The target is a tail-completion protein from an unclassified Caudoviricetes virus.

Target sequence (possibly a single domain): MIEIDLKNDLESSMGMNAYPIKIPQNAAYPAIVYKEISNGRNDDSNLDSSNLRNKYYEIVIVTPDSELVITKKNELIEKYEGFSGTMGETDIFISRIESSVPTFDNAQQNFEYNITIKFTENI

Starting nanobody, numbered sequentially along the chain: EVQLLESGGGLVQPGGSLRLSCAASGRTFSAYIMAWFRQAPGKERELVSEINTGGSTKYADSVKGRFTISRDNSKNTLYLQMNSLKPEDTAVYYCNARRYKKGKPVDYWGQGTLVTVSS

Predicted complex (target, then binder):
């Protein structure tokens, strides 16, 4: 549920195509790639209250346009930092930006912004 | 924020062609979802075509195969190529630029350009 709802929410709120796990070979830029990540690898806590569940997503914005990657990173942060509400059928108690890290892919000549978001879901 | 100015409207015979342009001024044109809407007399404004930041397009069923949306980010310009025009395409055509702030749409509109298809 959240995986489908997040794809749709990213595409509608960012105006970009969003892809699970990897960007298809002939996809146009700008693009988003997203995946759920292990929530305990670099965190000491993945706390749930009694009816809450945490899920962590890595969301990467990819484009050869440096100004555009920054613009879209800011829009994504504004959208999801402190968000509470409904995402399709998924009820989000709160979401938080956990990290925001720029990189550059020399092989593809793409700027990337890697954003980790914690979604605290009401179940 | 962006300002939009449409051009290229006019009177054309059925079966003819027109090319609409929308010149954008302001910051970061490439970050906007761009669209054409139209409004015929007595009708609600309707989406004609949309092109996202990555160039993916959508078309209303009534215009598929006849109209082509495109954008040139280096010229800050949106285009609509309109072929095989029909009297039912008569409308004011509006350029729209959409961006999201805190997950909410922020829309900017041009003043529109009139397209009349009649013999």
């Amino acid at each position: 549920m959240i995986e489908i709802d997040l794809k749709n929410d990213l595409e509608s709120s960012m105006g970009m195509n969003a892809y699970p796990i990897k960007i298809p070979q002939n996809a146009a830029y700008p693009a988003i790639v997203y995946k759920e990540i292990s929530n305990g690898r670099n965190d000491d806590s993945n706390l749930d209250s009694s009816n809450l569940r945490n899920k962590y997503y890595e969301i990467v914005i990819v484009t050869p346009d440096s100004e555009l990657v920054i613009t879209k990173k800011n829009e994504l942060i504004e959208k999801y930092e402190g968000f509470s509400g409904t995402m399709g059928e998924t009820d989000i108690f709160i979401s938080r930006i956990e990290s925001s890290v720029p990189t550059f892919d020399n092989a593809q000549q793409n700027f990337e912004y890697n954003i980790t978001i914690k979604f605290t879901e009401n179940i | 924020e962006v300002q939009l100015l449409e051009s290229g409207g006019g009177l054309v015979q059925p079966g003819g062609s027109l090319r609409l342009s929308c010149a954008a001024s302001g910051r970061t044109f490439s970050a906007y979802i761009m669209a054409w809407f139209r409004q015929a007399p007595g009708k609600e404004r309707e989406l004609v075509s949309e092109i996202n930041t990555g160039g993916s397009t959508k078309y209303a069923d009534s215009v598929k195969g006849r109209f082509t949306i495109s954008r040139d980010n280096s010229k800050n310009t949106l285009y609509l190529q309109m072929n095989s025009l029909k009297p039912e395409d008569t409308a004011v055509y509006y350029c729209n630029a959409r961006r999201y702030k805190k997950g909410k749409p922020v829309d900017y509109w041009g003043q529109g350009t009139l397209v009349t298809v009649s013999s």

All structures and binding outcomes here come from computation, not from experiment.

## Mutant 1: G54A

G54A leaves predicted binding about level with the starting design. The added methyl in CDR2 rests against target Ala28, which glycine only grazed, but binder Asn52 and Ser56 lose their hydrogen bonds to target Asn17. Gain and loss may cancel, and the starting design remains the reference.

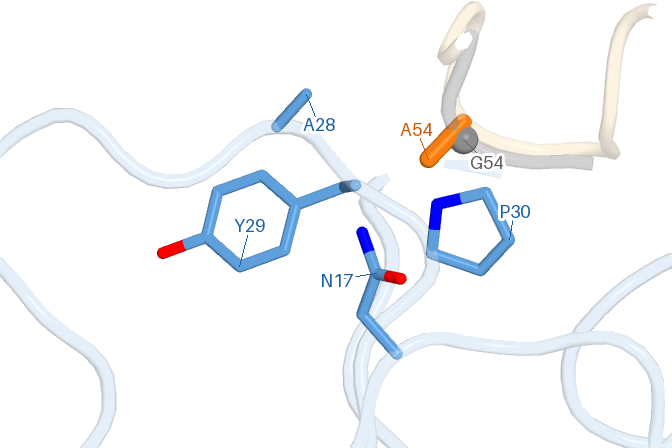
G54A near target Asn17, Ala28, Tyr29 and Pro30, with the old side chain in gray, the new in orange and target residues in blue. These views use one predicted model apiece and draw its polar contacts as dashes; some don't hold up in repeat predictions, and the text doesn't count them.

## Mutant 2: T28L/T53G

With T28L/T53G, computed binding goes up sharply. In CDR1, Leu28 lies against the target helix at Glu67, Leu68 and Thr71, a surface threonine hardly reached. In CDR2, Gly53 keeps the backbone hydrogen bond to target Gly15 but gives up threonine's side-chain bond there and its contact with target Pro30. Binder Ile33 and Asn52 gain contacts with target Ser12 and Met16, respectively, while binder Tyr100 leaves that serine.

Burying the leucine is a plausible source of the gain, though neither mutation is tested alone. This mutant becomes the reference.

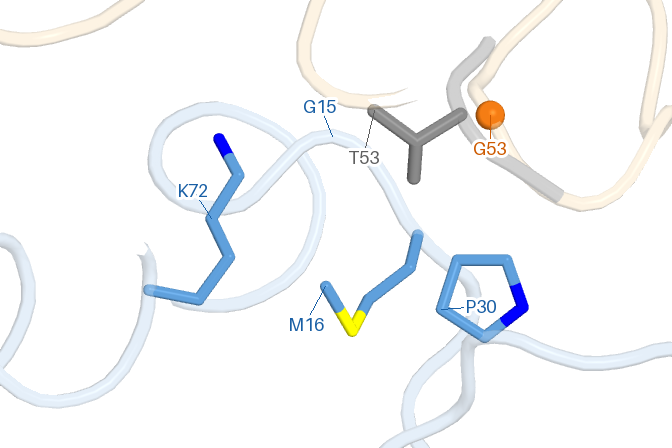
T53G beside target Gly15, Met16, Pro30 and Lys72.

## Mutant 3: G53I/S56Y

G53I/S56Y is predicted to stabilize the complex. Ile53 retains the backbone bond and fills the space among target Gly15, Met16, Pro30 and Lys72, whose long aliphatic stem can suit a nonpolar neighbor. Also in CDR2, Tyr56 trades serine's hydrogen bond to target Asn17 for bonds to target Tyr19 and the Ala28 backbone, and leans on Asn17 and Ala28. Binder Leu28, Ile33 and Asn52 each shed some recently gained contact. Both mutations enter the reference.

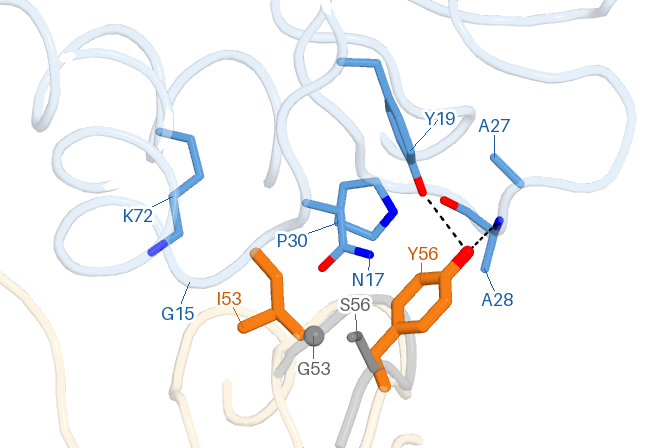
G53I/S56Y among target Gly15, Asn17, Tyr19, Ala28, Pro30 and Lys72.

## Mutant 4: S30F

Predicted binding is much weaker with S30F. The CDR1 serine only skims target Asp65 and Leu68, whereas phenylalanine presses against target Glu67 and Leu68. Binder Ile53 also reaches Leu68, but binder Leu28 loses target Thr71. The ring may displace CDR1 from its seat on the helix, and the mutation is dropped.

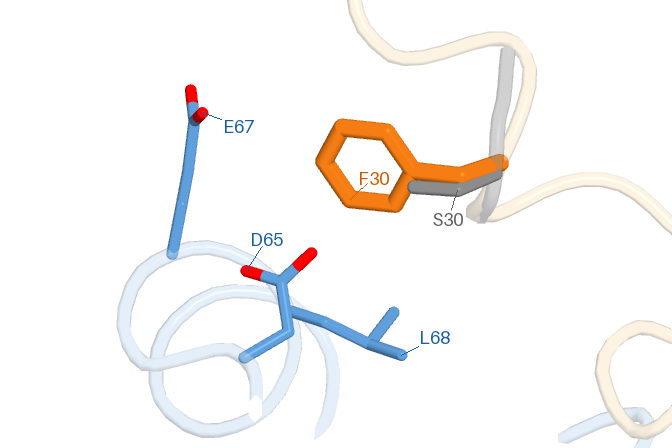
S30F next to target Asp65, Glu67 and Leu68.

## Mutant 5: A31F/G54F

A31F/G54F comes out far behind in the prediction, with no reliable binding arrangement. In the reference, binder Ala31 in CDR1 hydrogen-bonds through its backbone to target Lys72, and binder Gly54 sits beside the target's Ala28–Pro30 loop. There is probably too little room for a ring at one or both positions.

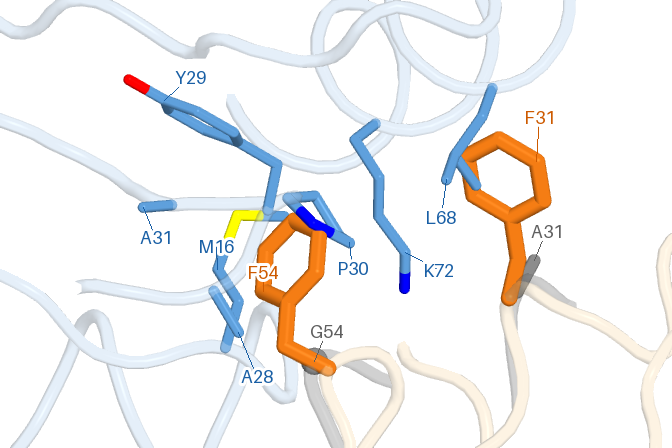
A31F/G54F laid onto the reference pose, near target Ala28, Tyr29, Pro30, Leu68 and Lys72.

## Mutant 6: I53P

I53P is predicted to impair binding severely, and the nanobody can no longer be placed with confidence. Proline lacks an amide hydrogen and restricts the backbone, so it probably disrupts the main-chain bond to target Gly15 that threonine, glycine and isoleucine all make. Ile53 stays.

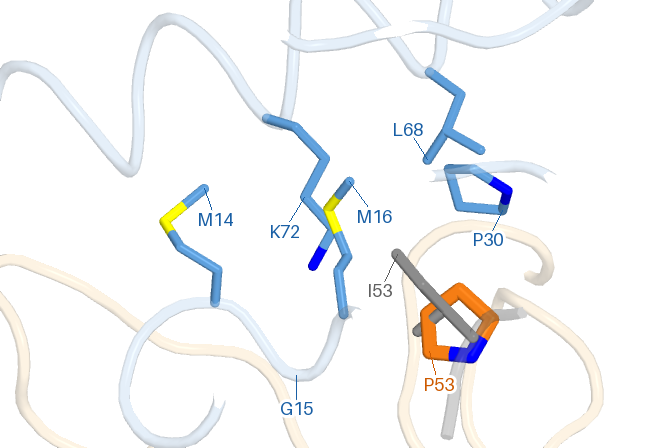
I53P beside target Gly15, Met16, Pro30 and Lys72.

## Mutant 7: I53L/K102I

Computed binding goes down steeply for I53L/K102I. Leu53 meets the same target residues as isoleucine and keeps the Gly15 bond. In CDR3, Ile102 preserves lysine's backbone hydrogen bond to target Glu78. The contacts do not explain the drop, and the reference is unchanged.

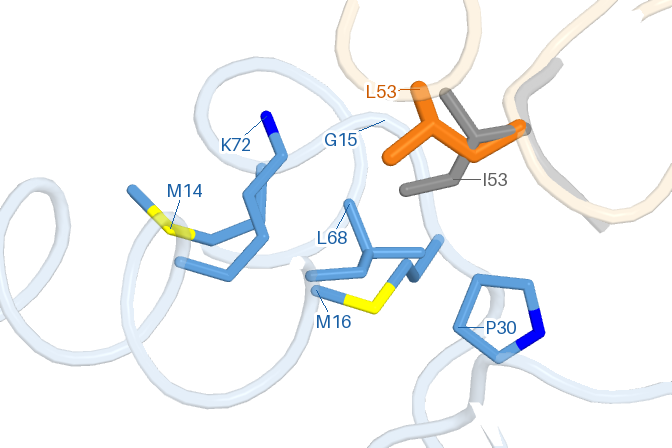
I53L with target Gly15, Met16, Pro30 and Lys72.

## Mutant 8: Y56Q/R99H

Y56Q/R99H is predicted to destabilize the complex greatly. Gln56 still touches target Asn17 but lacks tyrosine's bonds to target Tyr19 and Ala28. In CDR3, Arg99 lay along target Glu75 and formed a salt bridge with it, while the shorter, mostly neutral histidine scarcely reaches it. Binder Asn52 loses its bond to target Asn17 and binder Ile53 its side-chain contact with target Gly15, although binder Tyr100 regains a bond to the target Ser12 backbone. The lost charge pair is a likely cost, but the mutations are not separated. Neither is kept.

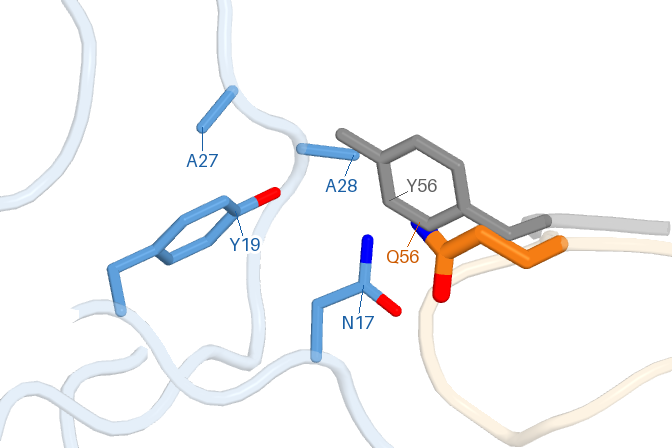
Y56Q near target Asn17, Tyr19, Ala27 and Ala28.

## Mutant 9: I53L

On its own, I53L comes out ahead in the prediction and becomes the reference. Leucine keeps the backbone bond and nestles against target Gly15, Pro30 and Lys72, dropping only Met16. With no new contact to explain the gain, branching farther from the backbone may simply fit better. The result also points to K102I, alone or in combination, as the liability in mutant 7.

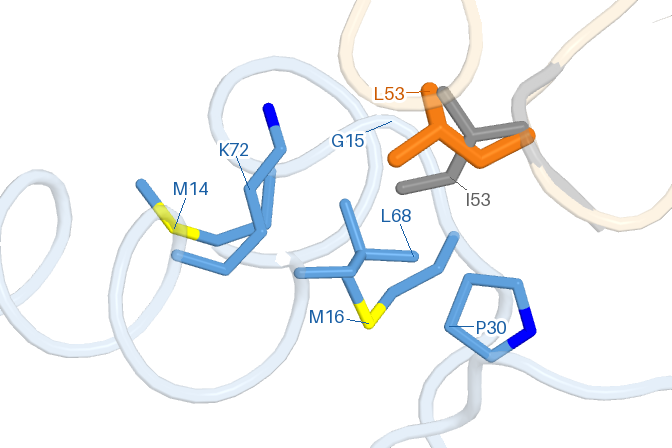
I53L amid target Gly15, Met16, Pro30 and Lys72.

## Mutant 10: R27A

R27A makes predicted binding far weaker. Alanine cannot replace the CDR1 arginine's salt bridge with target Glu67 and makes no lasting target contact. Neighboring binder Leu28 also slips off target Thr71, and a new contact between binder Tyr100 and target Ser12 does not compensate. The charge pair seems to anchor this end of CDR1, so Arg27 stays.

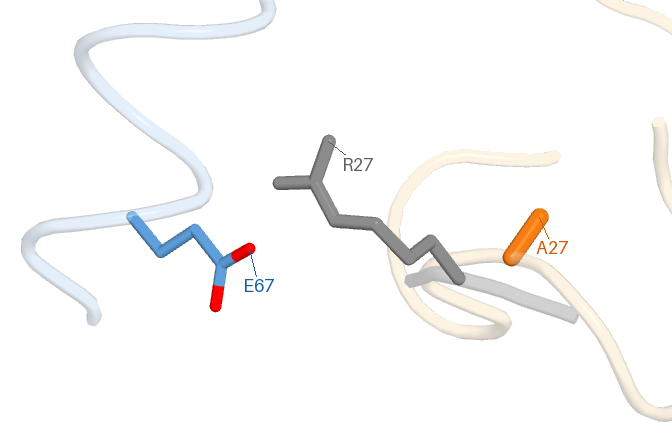
R27A opposite target Glu67.

## Mutant 11: Y56R/G103L

For Y56R/G103L, computed binding goes down by a wide margin. Arg56 forms a salt bridge with target Glu11 and a hydrogen bond with target Asn17, leaving Tyr19 and Ala28 behind. In CDR3, Leu103 reaches target Lys79 and Phe83, where glycine made little contact, but binder Lys102 loses its backbone bond to target Glu78. Replacing the flexible glycine may reshape the loop, though either mutation could be responsible. Both are discarded.

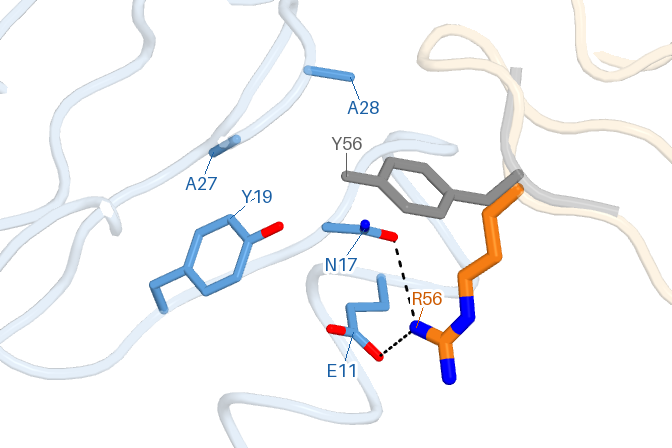
Y56R near target Glu11, Asn17, Tyr19 and Ala28.

## Mutant 12: Y56S

Predicted binding is essentially unchanged by Y56S. Serine gives up tyrosine's contacts with target Tyr19 and Ala28 and hydrogen-bonds to target Asn17 instead. The ring therefore looks dispensable, which suggests that filling binder position 53 supplied most of the gain in mutant 3. The reference keeps Tyr56.

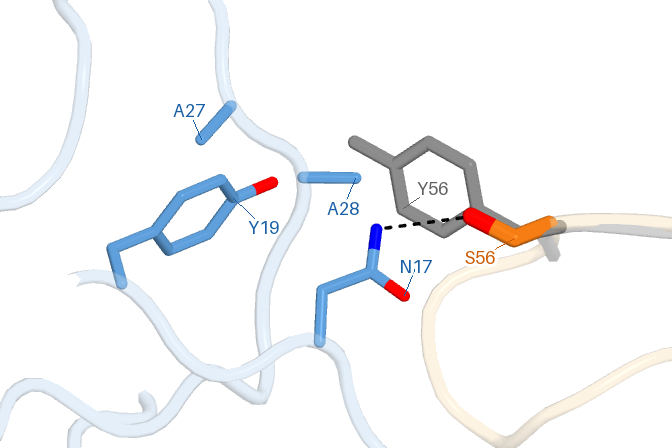
Y56S beside target Asn17, Tyr19, Ala27 and Ala28.

## Mutant 13: S30F/L53G

S30F/L53G is predicted to impair binding heavily, and no dependable complex emerges. The mutant combines a CDR1 ring that already fared poorly with removal of the leucine resting on target Gly15, Pro30 and Lys72. Glycine at binder position 53 was compatible with docking in mutant 2, so its return alone is unlikely to explain this.

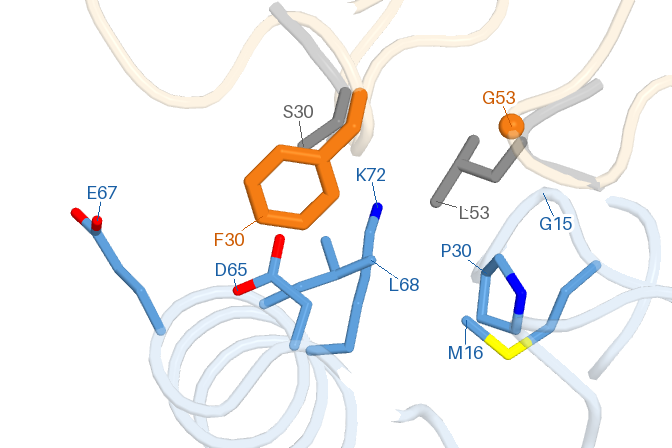
S30F/L53G laid onto the reference pose, near target Gly15, Pro30, Glu67, Leu68 and Lys72.

## Mutant 14: L53M/Y56W

L53M/Y56W falls far behind the reference in the prediction. Its placement is too uncertain for new contacts to be read. Methionine is longer and more flexible than the leucine by target Pro30, and tryptophan is bulkier than the tyrosine by target Tyr19 and lacks its hydroxyl. Either might upset the fit of CDR2.

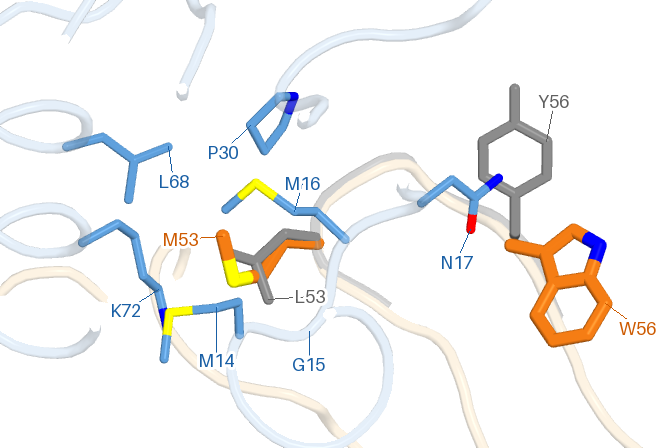
L53M/Y56W with target Gly15, Asn17, Pro30 and Lys72.

## Mutant 15: Y56F/G103S

Predicted binding is weaker with Y56F/G103S. Phe56 stays against target Asn17 but loses Tyr19 and Ala28, having no hydroxyl for hydrogen bonding. Ser103 gains contact with target Lys79 and bonds to its backbone. The cost could lie in a purely nonpolar ring at a polar site or in the loss of the CDR3 glycine. Neither mutation is carried forward.

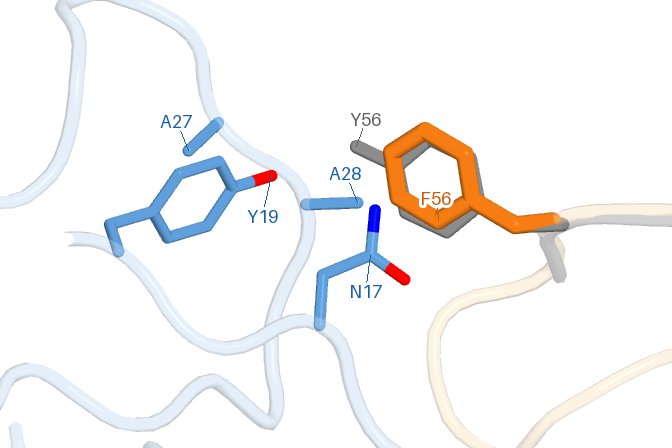
Y56F near target Asn17, Tyr19, Ala27 and Ala28.

## Mutant 16: Y100V/K102Y

Y100V/K102Y roughly ties with the reference in the prediction. In CDR3, Val100 keeps tyrosine's contact with target Ser13 and adds target Met14 and Glu75, while Tyr102 maintains the backbone bond to target Glu78. Lysine is thus replaceable at binder position 102, at least alongside Val100. The reference stands.

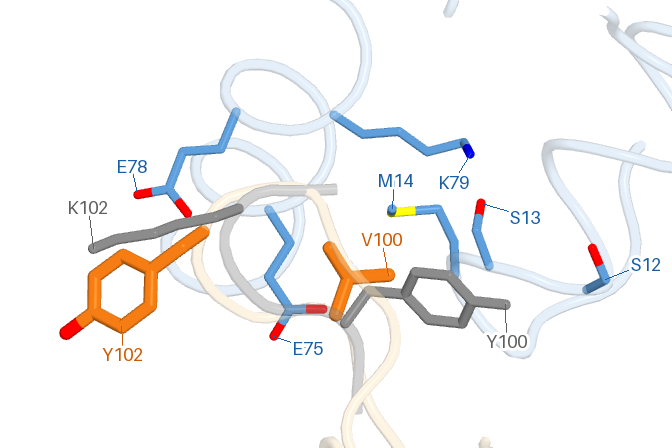
Y100V/K102Y among target Ser13, Met14, Glu75 and Glu78.

## Final design and target preferences

Mutant 9 is the best design overall. It carries T28L/T53L/S56Y relative to the start, with far stronger predicted binding and a confidently modelled interface.

Final sequence: EVQLLESGGGLVQPGGSLRLSCAASGRLFSAYIMAWFRQAPGKERELVSEINLGGYTKYADSVKGRFTISRDNSKNTLYLQMNSLKPEDTAVYYCNARRYKKGKPVDYWGQGTLVTVSS

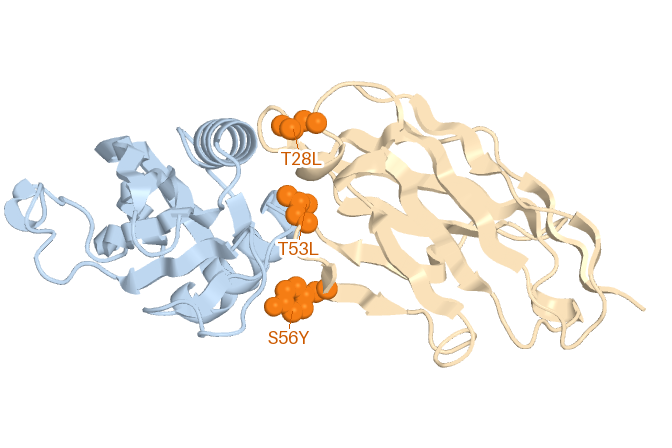
The final complex, with the target in pale blue, the binder in pale orange and side chains that differ from the start as orange spheres.

The predictions favor a CDR2 whose backbone bonds to target Gly15, with a branched aliphatic residue at binder position 53, preferably leucine, against target Pro30 and Lys72. Binder Ile33 and Asn52 also cover Gly15, and Asn52 bonds to target Asn17. At binder position 56, tyrosine and serine, each offering a hydroxyl, fare about equally.

Along the target helix, the favored design pairs arginines at binder positions 27 and 99 with target Glu67 and Glu75, with the clearest evidence for Arg27. It sets binder Leu28 against target Glu67 and Thr71, and keeps backbone bonds from binder positions 31 and 102 to target Lys72 and Glu78. Binder position 100 appears to accept tyrosine or valine by target Ser13.

The predictions argue against proline at binder position 53, phenylalanine at 30 and probably isoleucine at 102. Rings at 31 and 54, the Met53/Trp56 pair and replacements of Gly103 also merit caution, though these appear only in double mutants. Extra contacts alone do not ensure stronger predicted binding, especially when existing ones are displaced.